An aspartate in a short loop, flanked by hydrophobic side chains, sat at the centre of the site on this target, a DUF600 domain-containing protein from Bacteroidota.

Target sequence: MTIDEIYLSIAKNITDVIKEDWQSAVLRLEVLDGMVSNTGVYYQEKGLERQLDVEEFDFQLTFDIMELHHITTEGNGDKWNRAVYTLSSDGKFNMEFIWDQDLQDEVERLAKE

Starting nanobody (VHH): EVQLVESGGGVVQPGRSLRLSCAASGFRLRGHVVHWVRQAPGKGLEWIGYIALRGSTLYNPSLKSLVTISRDDSTNTLYLQMNSLRAEDTAIYYCAKPSGRFSYGPRVDELDYWGKGTLVTVSS

Predicted complex (target, then binder):
Amino acid sequence: MTIDEIYLSIAKNITDVIKEDWQSAVLRLEVLDGMVSNTGVYYQEKGLERQLDVEEFDFQLTFDIMELHHITTEGNGDKWNRAVYTLSSDGKFNMEFIWDQDLQDEVERLAKE
Amino acid sequence: EVQLVESGGGVVQPGRSLRLSCAASGFRLRGHVVHWVRQAPGKGLEWIGYIALRGSTLYNPSLKSLVTISRDDSTNTLYLQMNSLRAEDTAIYYCAKPSGRFSYGPRVDELDYWGKGTLVTVSS
Repeated sequence: MTIDEIYLSIAKNITDVIKEDWQSAVLRLEVLDGMVSNTGVYYQEKGLERQLDVEEFDFQLTFDIMELHHITTEGNGDKWNRAVYTLSSDGKFNMEFIWDQDLQDEVERLAKE
Repeated sequence: EVQLVESGGGVVQPGRSLRLSCAASGFRLRGHVVHWVRQAPGKGLEWIGYIALRGSTLYNPSLKSLVTISRDDSTNTLYLQMNSLRAEDTAIYYCAKPSGRFSYGPRVDELDYWGKGTLVTVSS
């Protein structure tokens, strides 16, 4: 898959689980220890915050995010273990990749116990 | 030296359950991700899943209802529990690991260390 196809897969999963009117959504990714964790919210008019039902995401999304991590961290020297994906209801999106050193240190500590 | 040794295979009747073991040596299993993979006669490799360092599991969606992966760090052993076995589950079952600590989903082409496999035959 290409990076653009993966971003579309994320957008599809977000829109598929929202059953009400909405303006924007934020999906927070953690890629750690060979695993992907998702949390997220969406916002309605007047800023009303609702939880994204991330348990209803297609299983394939986990594999797509792992592929994204593989593509984006290989060959370029960039590192990330967290990301923030923002989607507006008009289809615009943004992805921010984040390195959380405390999270990485926890994984290293557990591997040595 | 990194070694992975599968065991527990054999002939079982349809509908039965079977638990496979993967004995790891040369590294601590807790610090690495080790995968289960199978190959049916005449087919390619099929990724089954793994257990991550913090105990979360990831499974091939087509097999999720049939399998459970667990780990015993005190014996350095990985397990694959299979339930309600069918003839199509006949395969050689392998455990395998990448050379590094991280593994990213069903990327069997990045697995560098393989066991010899254990044969499971599901036959009435």

All structures and binding outcomes here were predicted, and none was checked by experiment. Numbering is sequential along each chain rather than by an antibody scheme.

Initially, the binder's CDR2 covered the target's Asp33, Gly34 and Met35, CDR3 lay against the target helix bearing Phe63, Glu67 and His70, and CDR1 reached the target's C-terminus. Each variant carried replacements in the binder and was compared with the incumbent, the best design so far.

## Variant 1: R30K, F102R

Arg30 in CDR1 had formed a salt bridge with target Glu113, while Phe102 in CDR3 rested against target Asp33 and Val107. With both replaced, the modelled interaction got weaker, and the starting design stayed. No reliable pose emerged to show whether the shorter cation or the lost ring mattered more.

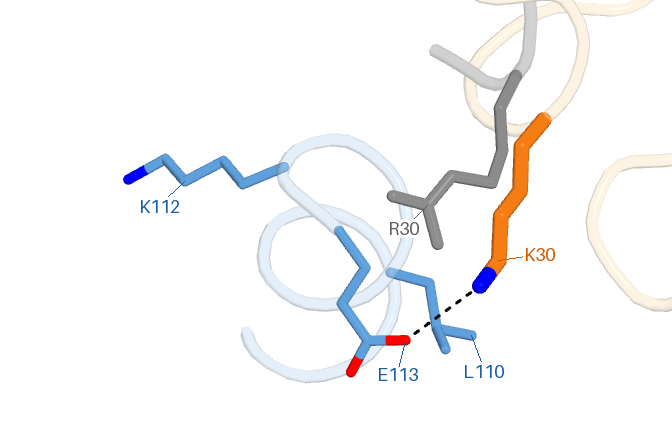
R30K near target Leu110, Lys112 and Glu113, with the old side chain gray, the new one orange and target residues blue. These views use one predicted model apiece and draw its polar contacts as dashes; the text counts only contacts that most of the models share.

## Variant 2: V33I, L53I, Y104F, E110R

Val33 (CDR1) had grazed target Asp33, and Leu53 (CDR2) contacted target Asp33, Val107, Leu110 and Ala111. In CDR3, Tyr104 leaned on target His69 and Glu110 brushed target His70. The set was expected to enhance affinity greatly and became the incumbent.

Phe104 now also reached target Gly34 and Met66, while Arg110 formed a salt bridge with target Glu67 and a hydrogen bond to His70. Ile33 remained peripheral and Ile53 packed less widely, but binder Arg54 gained a salt bridge to target Asp33. A less polar ring and a better charge match plausibly helped, though neither was isolated.

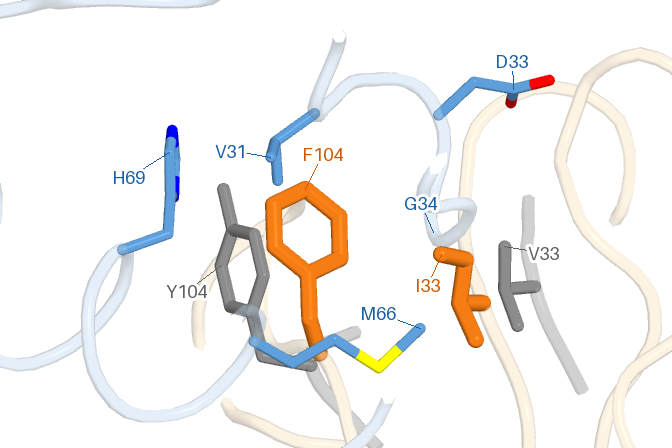
Y104F and V33I with target Val31, Asp33, Gly34, Met66 and His69.

## Variant 3: I33L

The binder's Ile33 had only skimmed target Asp33 and Gly34. Leucine made the modelled interaction stronger and was kept. Its own contacts were equally faint, but binder Ile53 gained packing against target Leu110, so moving the side-chain branch may have helped CDR2 settle.

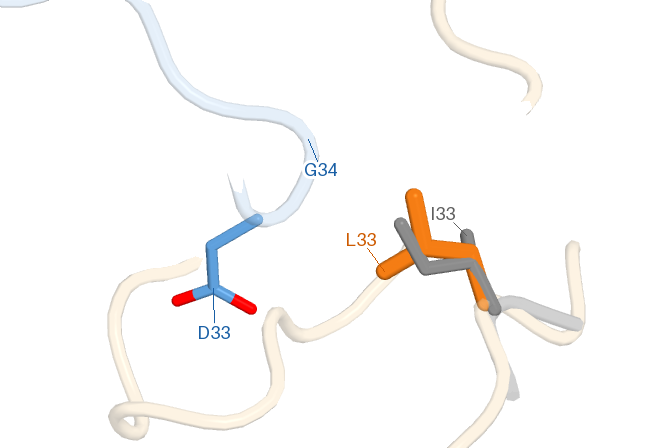
I33L beside target Asp33 and Gly34.

## Variant 4: Y50N, F104L

Tyr50 in CDR2 had hydrogen-bonded to the backbone of target Gly34, and Phe104 lay among target Val31, Leu32, Gly34, Met66 and His69. The modelled interaction became much weaker, and the pair was dropped. The pose was uncertain, but glycine leaves backbone exposed, and two smaller side chains may have covered it poorly.

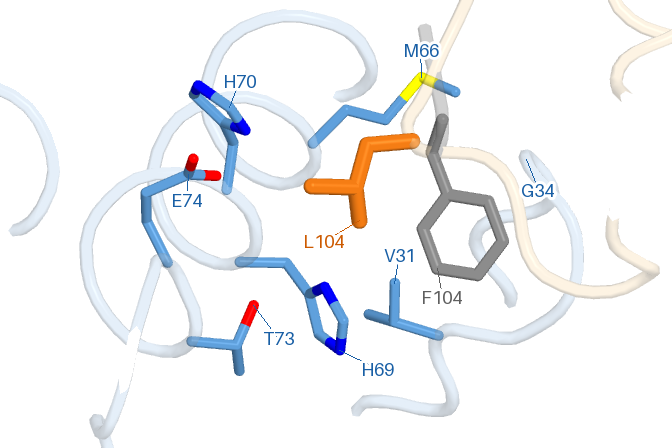
F104L near target Val31, Gly34, Met66 and His69.

## Variant 5: L33Y, R54L

Leu33 had lightly touched the target loop. Arg54 in CDR2 formed salt bridges with target Glu30 and Asp33 and lay against Val107 and Leu110. These replacements were expected to reduce affinity sharply, so the incumbent stood. No dependable complex was predicted; leucine's inability to pair with carboxylates was one likely cost.

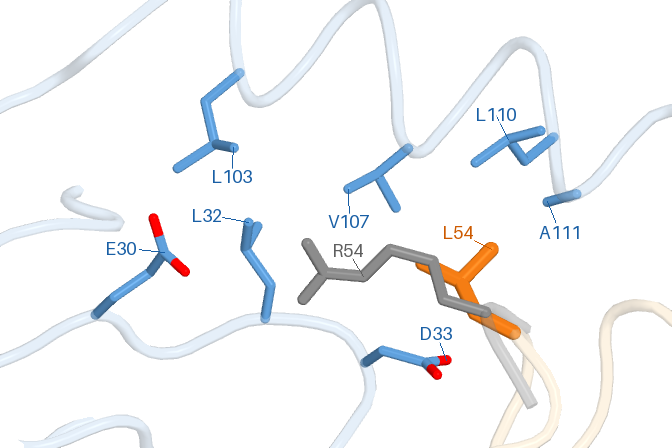
R54L with target Glu30, Asp33, Val107 and Leu110.

## Variant 6: G31D

Gly31 in CDR1 had made glancing contact with target Ala111. This replacement alone left the modelled interaction far weaker and was discarded. With no trustworthy pose, the cause stayed open: aspartate might have crowded the target helix, repelled its acidic residues or strained the binder's backbone.

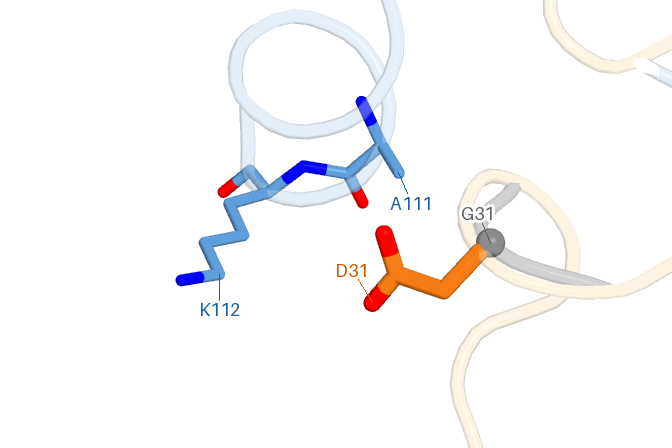
G31D laid onto the earlier design's pose, near target Ala111 and Lys112.

## Variant 7: S56Y

Ser56 in CDR2 had rested on target Met35. Tyrosine was expected to reduce affinity and was not retained. It met the same methionine and found no new partner, so the contacts alone did not explain the loss.

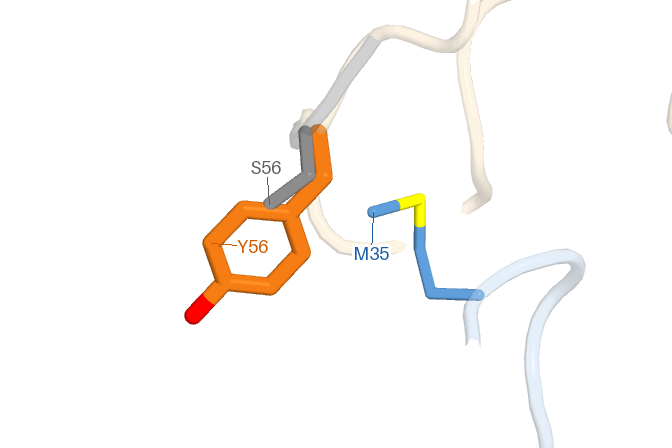
S56Y beside target Met35.

## Variant 8: I53F, R110S

Ile53 had nestled against target Asp33, Leu110 and Ala111, while Arg110 engaged target Glu67 and His70. A much weaker modelled interaction left the incumbent in place. The binder could not be placed reliably; crowding by the ring and loss of the salt bridge were both plausible causes.

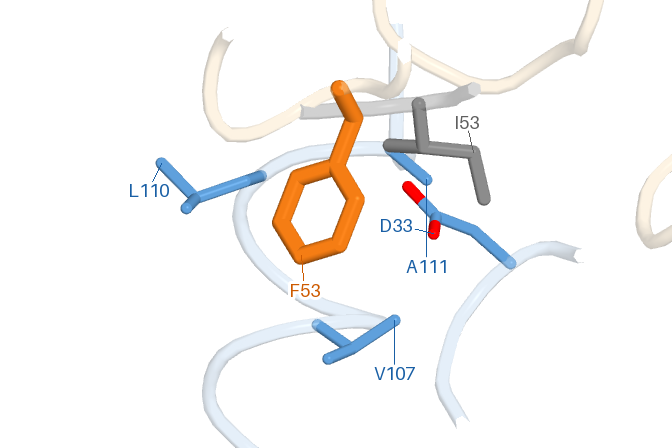
I53F among target Asp33, Val107, Leu110 and Ala111.

## Variant 9: A52F

Ala52 in CDR2 had sat against target Asp33 and Met35. Phenylalanine was expected to reduce affinity greatly, and alanine stayed. No convincing pose was found, which suggested that a space suited to a methyl group could not take a ring.

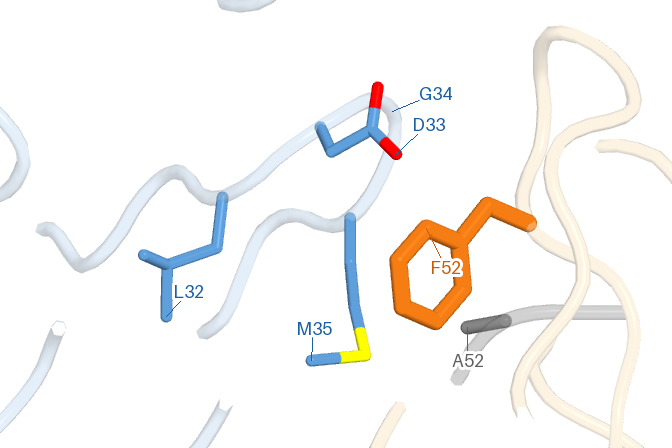
A52F beside target Leu32, Asp33, Gly34 and Met35.

## Variant 10: L58R, Y59I, F104L, P106I

In CDR2, Leu58 had contacted target Phe59, Phe63 and Met66, and Tyr59 grazed target Phe59. In CDR3, Phe104 spanned the target's loop and helix, and Pro106 met target Phe63. The modelled interaction got far weaker, and all four were dropped. The pose was unresolved, though a charge on this hydrophobic patch could have been costly.

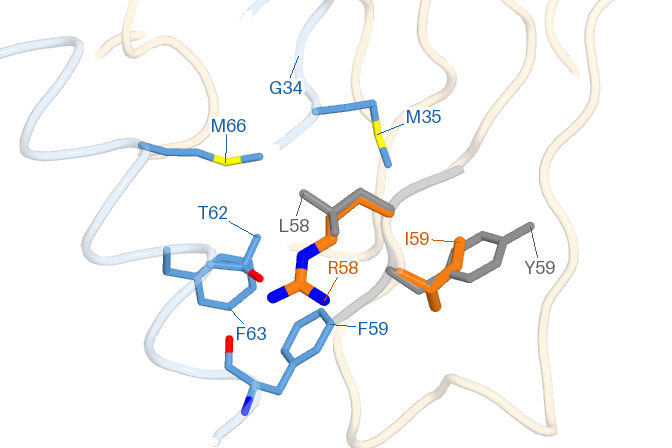
L58R and Y59I laid onto the earlier design's pose, near target Phe59, Phe63 and Met66.

## Variant 11: R54Y, R101Y

Arg54 had paired with target Glu30 and Asp33, and Arg101 in CDR3 with target Glu108. The two tyrosines were expected to reduce affinity severely and were rejected. No clear binding geometry remained, perhaps because neutral rings could not replace those salt bridges.

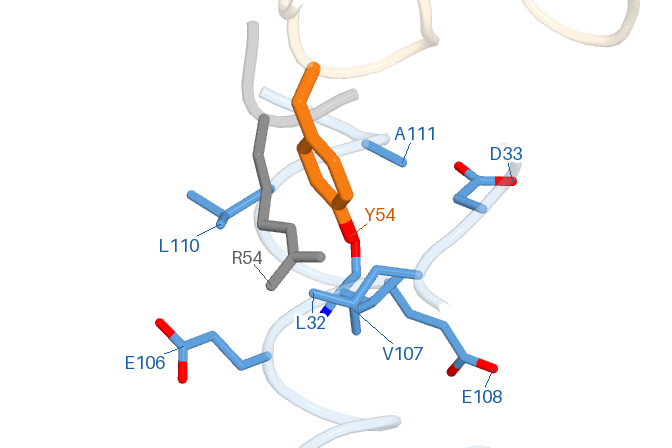
R54Y near target Leu32, Asp33, Val107 and Leu110.

## Variant 12: S56T, G100D

Ser56 had touched target Met35, whereas Gly100 in CDR3 had no consistent partner. The modelled interaction got stronger, giving a new incumbent. Thr56 still met target Met35, and Asp100 made no lasting contact. The contacts left the gain unexplained, although a snugger methyl group or a stiffer CDR3 was conceivable.

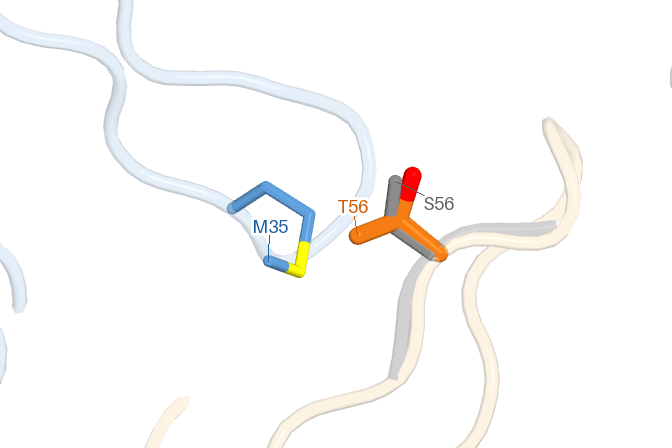
S56T beside target Met35.

## Variant 13: I53F, T56I, F102P, F104Y

Ile53 had contacted target Asp33, Leu110 and Ala111, and Thr56 target Met35. Phe102 skimmed target Gln104 and Glu108, while Phe104 lay on target Val31, Gly34, Met66 and His69. Together the replacements made the modelled interaction much weaker, and none was kept. No reliable pose separated their effects, though I53F had also featured in variant 8's loss.

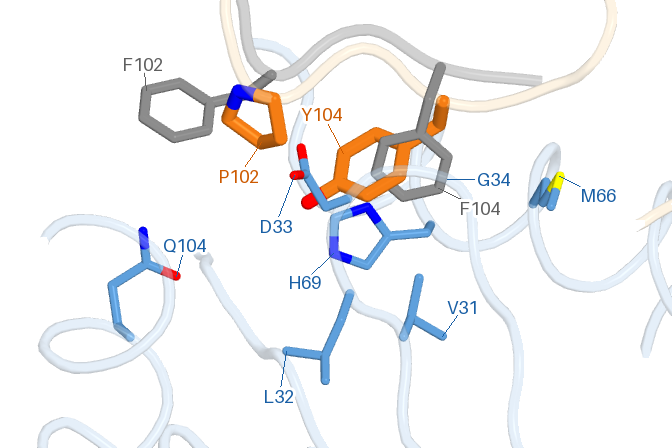
F104Y and F102P with target Val31, Gly34, Met66, His69 and Gln104.

## Variant 14: G31V, R110H

Gly31 had brushed target Ala111, and Arg110 bonded with target Glu67 and His70. This pair was expected to reduce affinity greatly, so the incumbent held.

Val31 pressed on target Ala111, but binder Ile53 lost its packing there and on target Leu110, and binder Arg28 lost its hydrogen bond to the backbone of target Lys112. His110 only grazed target His70, without the salt bridge. Valine may have wedged the helix away, while histidine was probably too short and too weakly charged.

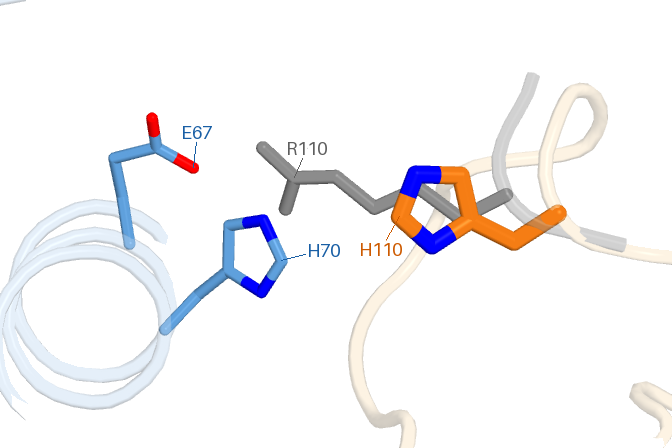
R110H with target Glu67 and His70.

## Variant 15: I53V, R107N

Ile53 had fitted against target Asp33, Leu110 and Ala111, and Arg107 in CDR3 formed a salt bridge with target Glu67. The modelled interaction became stronger, and both replacements were carried forward.

Val53 preserved the packing and a backbone hydrogen bond to target Asp33, while Asn107 had no regular partner. Binder Arg110 still paired with target Glu67, perhaps making a second arginine dispensable, but the contacts did not account for the gain.

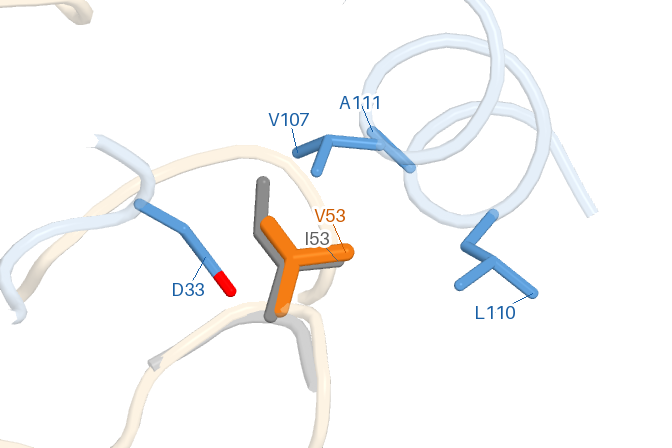
I53V among target Asp33, Val107, Leu110 and Ala111.

## Variant 16: R30S, F104N

Arg30 had engaged target Leu110, Ala111 and Glu113, and Phe104 covered the patch around target Met66. Expected to reduce affinity steeply, the variant was set aside. It gave no settled pose; small polar side chains probably supplied neither the charge pairing nor the hydrophobic cover.

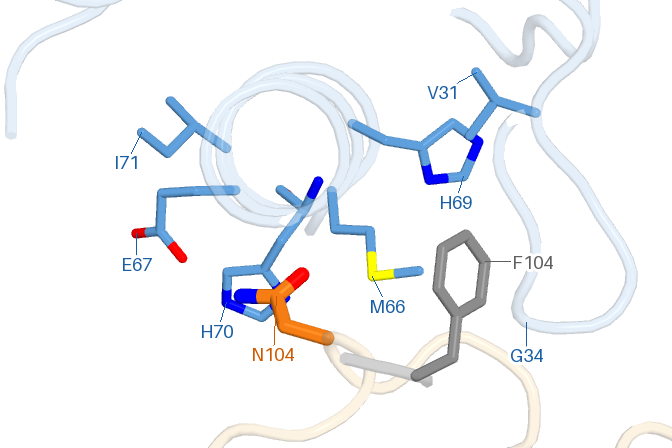
F104N laid onto the earlier design's pose, near target Val31, Gly34, Met66 and His69.

## Variant 17: L33Y, T56Y, G105Y, P106I

Leu33 had skimmed target Gly34, and Thr56 rested on target Met35. In CDR3, Gly105 grazed target Met66 and Pro106 met target Phe63. The modelled interaction got far weaker, leaving the incumbent unchanged.

Tyr33 hydrogen-bonded to target Asp33, and Tyr105 to target His69 and Thr73. Tyr56 added target Gly34, and Ile106 kept target Phe63. However, binder Ala52 and Leu58 lost target Met35, and binder Arg28 lost target Lys112, suggesting that the added bulk disturbed the existing fit.

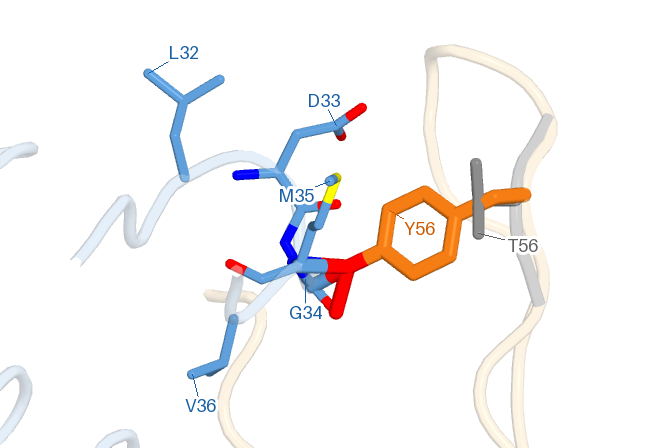
T56Y near target Asp33, Gly34 and Met35.

## Variant 18: L58F, R110Y

Leu58 had lain against target Met35, Phe59 and Met66, while Arg110 held target Glu67 and His70. The pair was expected to reduce affinity greatly and was not adopted. Phe58 additionally reached target Thr62 and Phe63, but Tyr110 made no stable contact and binder Val53 lost its packing on target Asp33. Losing the arginine may have outweighed any benefit from the ring.

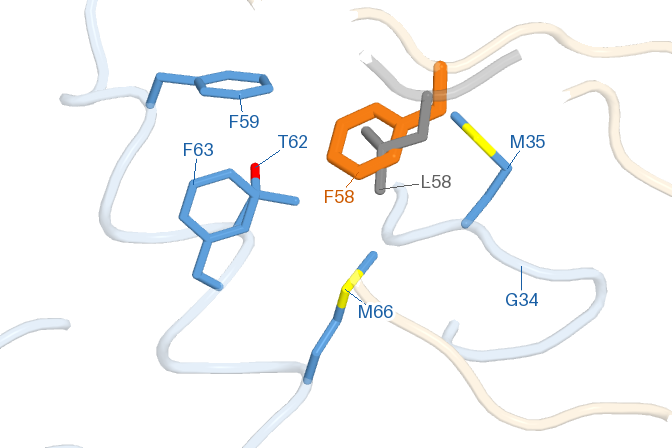
L58F with target Met35, Phe59, Thr62, Phe63 and Met66.

## The design and its site

Variant 15 was the best overall, with a far stronger modelled interaction than the start and a confidently predicted interface. It carried V33L, L53V, S56T, G100D, Y104F, R107N and E110R.

Final sequence: EVQLVESGGGVVQPGRSLRLSCAASGFRLRGHLVHWVRQAPGKGLEWIGYIAVRGTTLYNPSLKSLVTISRDDSTNTLYLQMNSLRAEDTAIYYCAKPSDRFSFGPNVDRLDYWGKGTLVTVSS

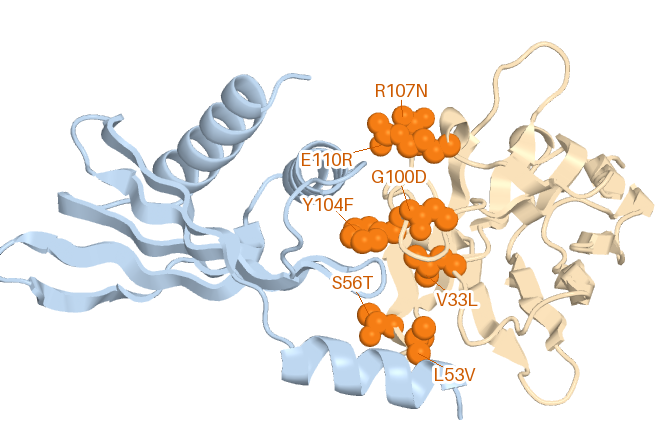
The final complex, with the target pale blue, the binder pale orange and side chains that differ from the start as orange spheres.

The predictions favored a close fit around the target's Asp33 loop: a small Ala52, a compact aliphatic Val53, a modest Thr56 and Leu33 nearby. They also favored aromatic cover, with binder Tyr50 bonding to target Gly34 and binder Phe104 bridging loop and helix. Binder Trp47, Leu58, Pro61 and Pro106 supplied nonpolar surface for the patch around target Phe59 and Phe63.

The target's acidic residues were best met by binder arginines: Arg54 for Glu30 and Asp33, Arg110 for Glu67, Arg101 for Glu108 and Arg30 for Glu113. Most of these preferences were inferred from combined replacements, and Arg107 showed that not every salt bridge was needed. The clearest things to avoid, each tested alone, were aspartate at binder position 31 and aromatic bulk at 52 or 56. More broadly, the predictions favored preserving the existing fit over adding contacts with larger side chains.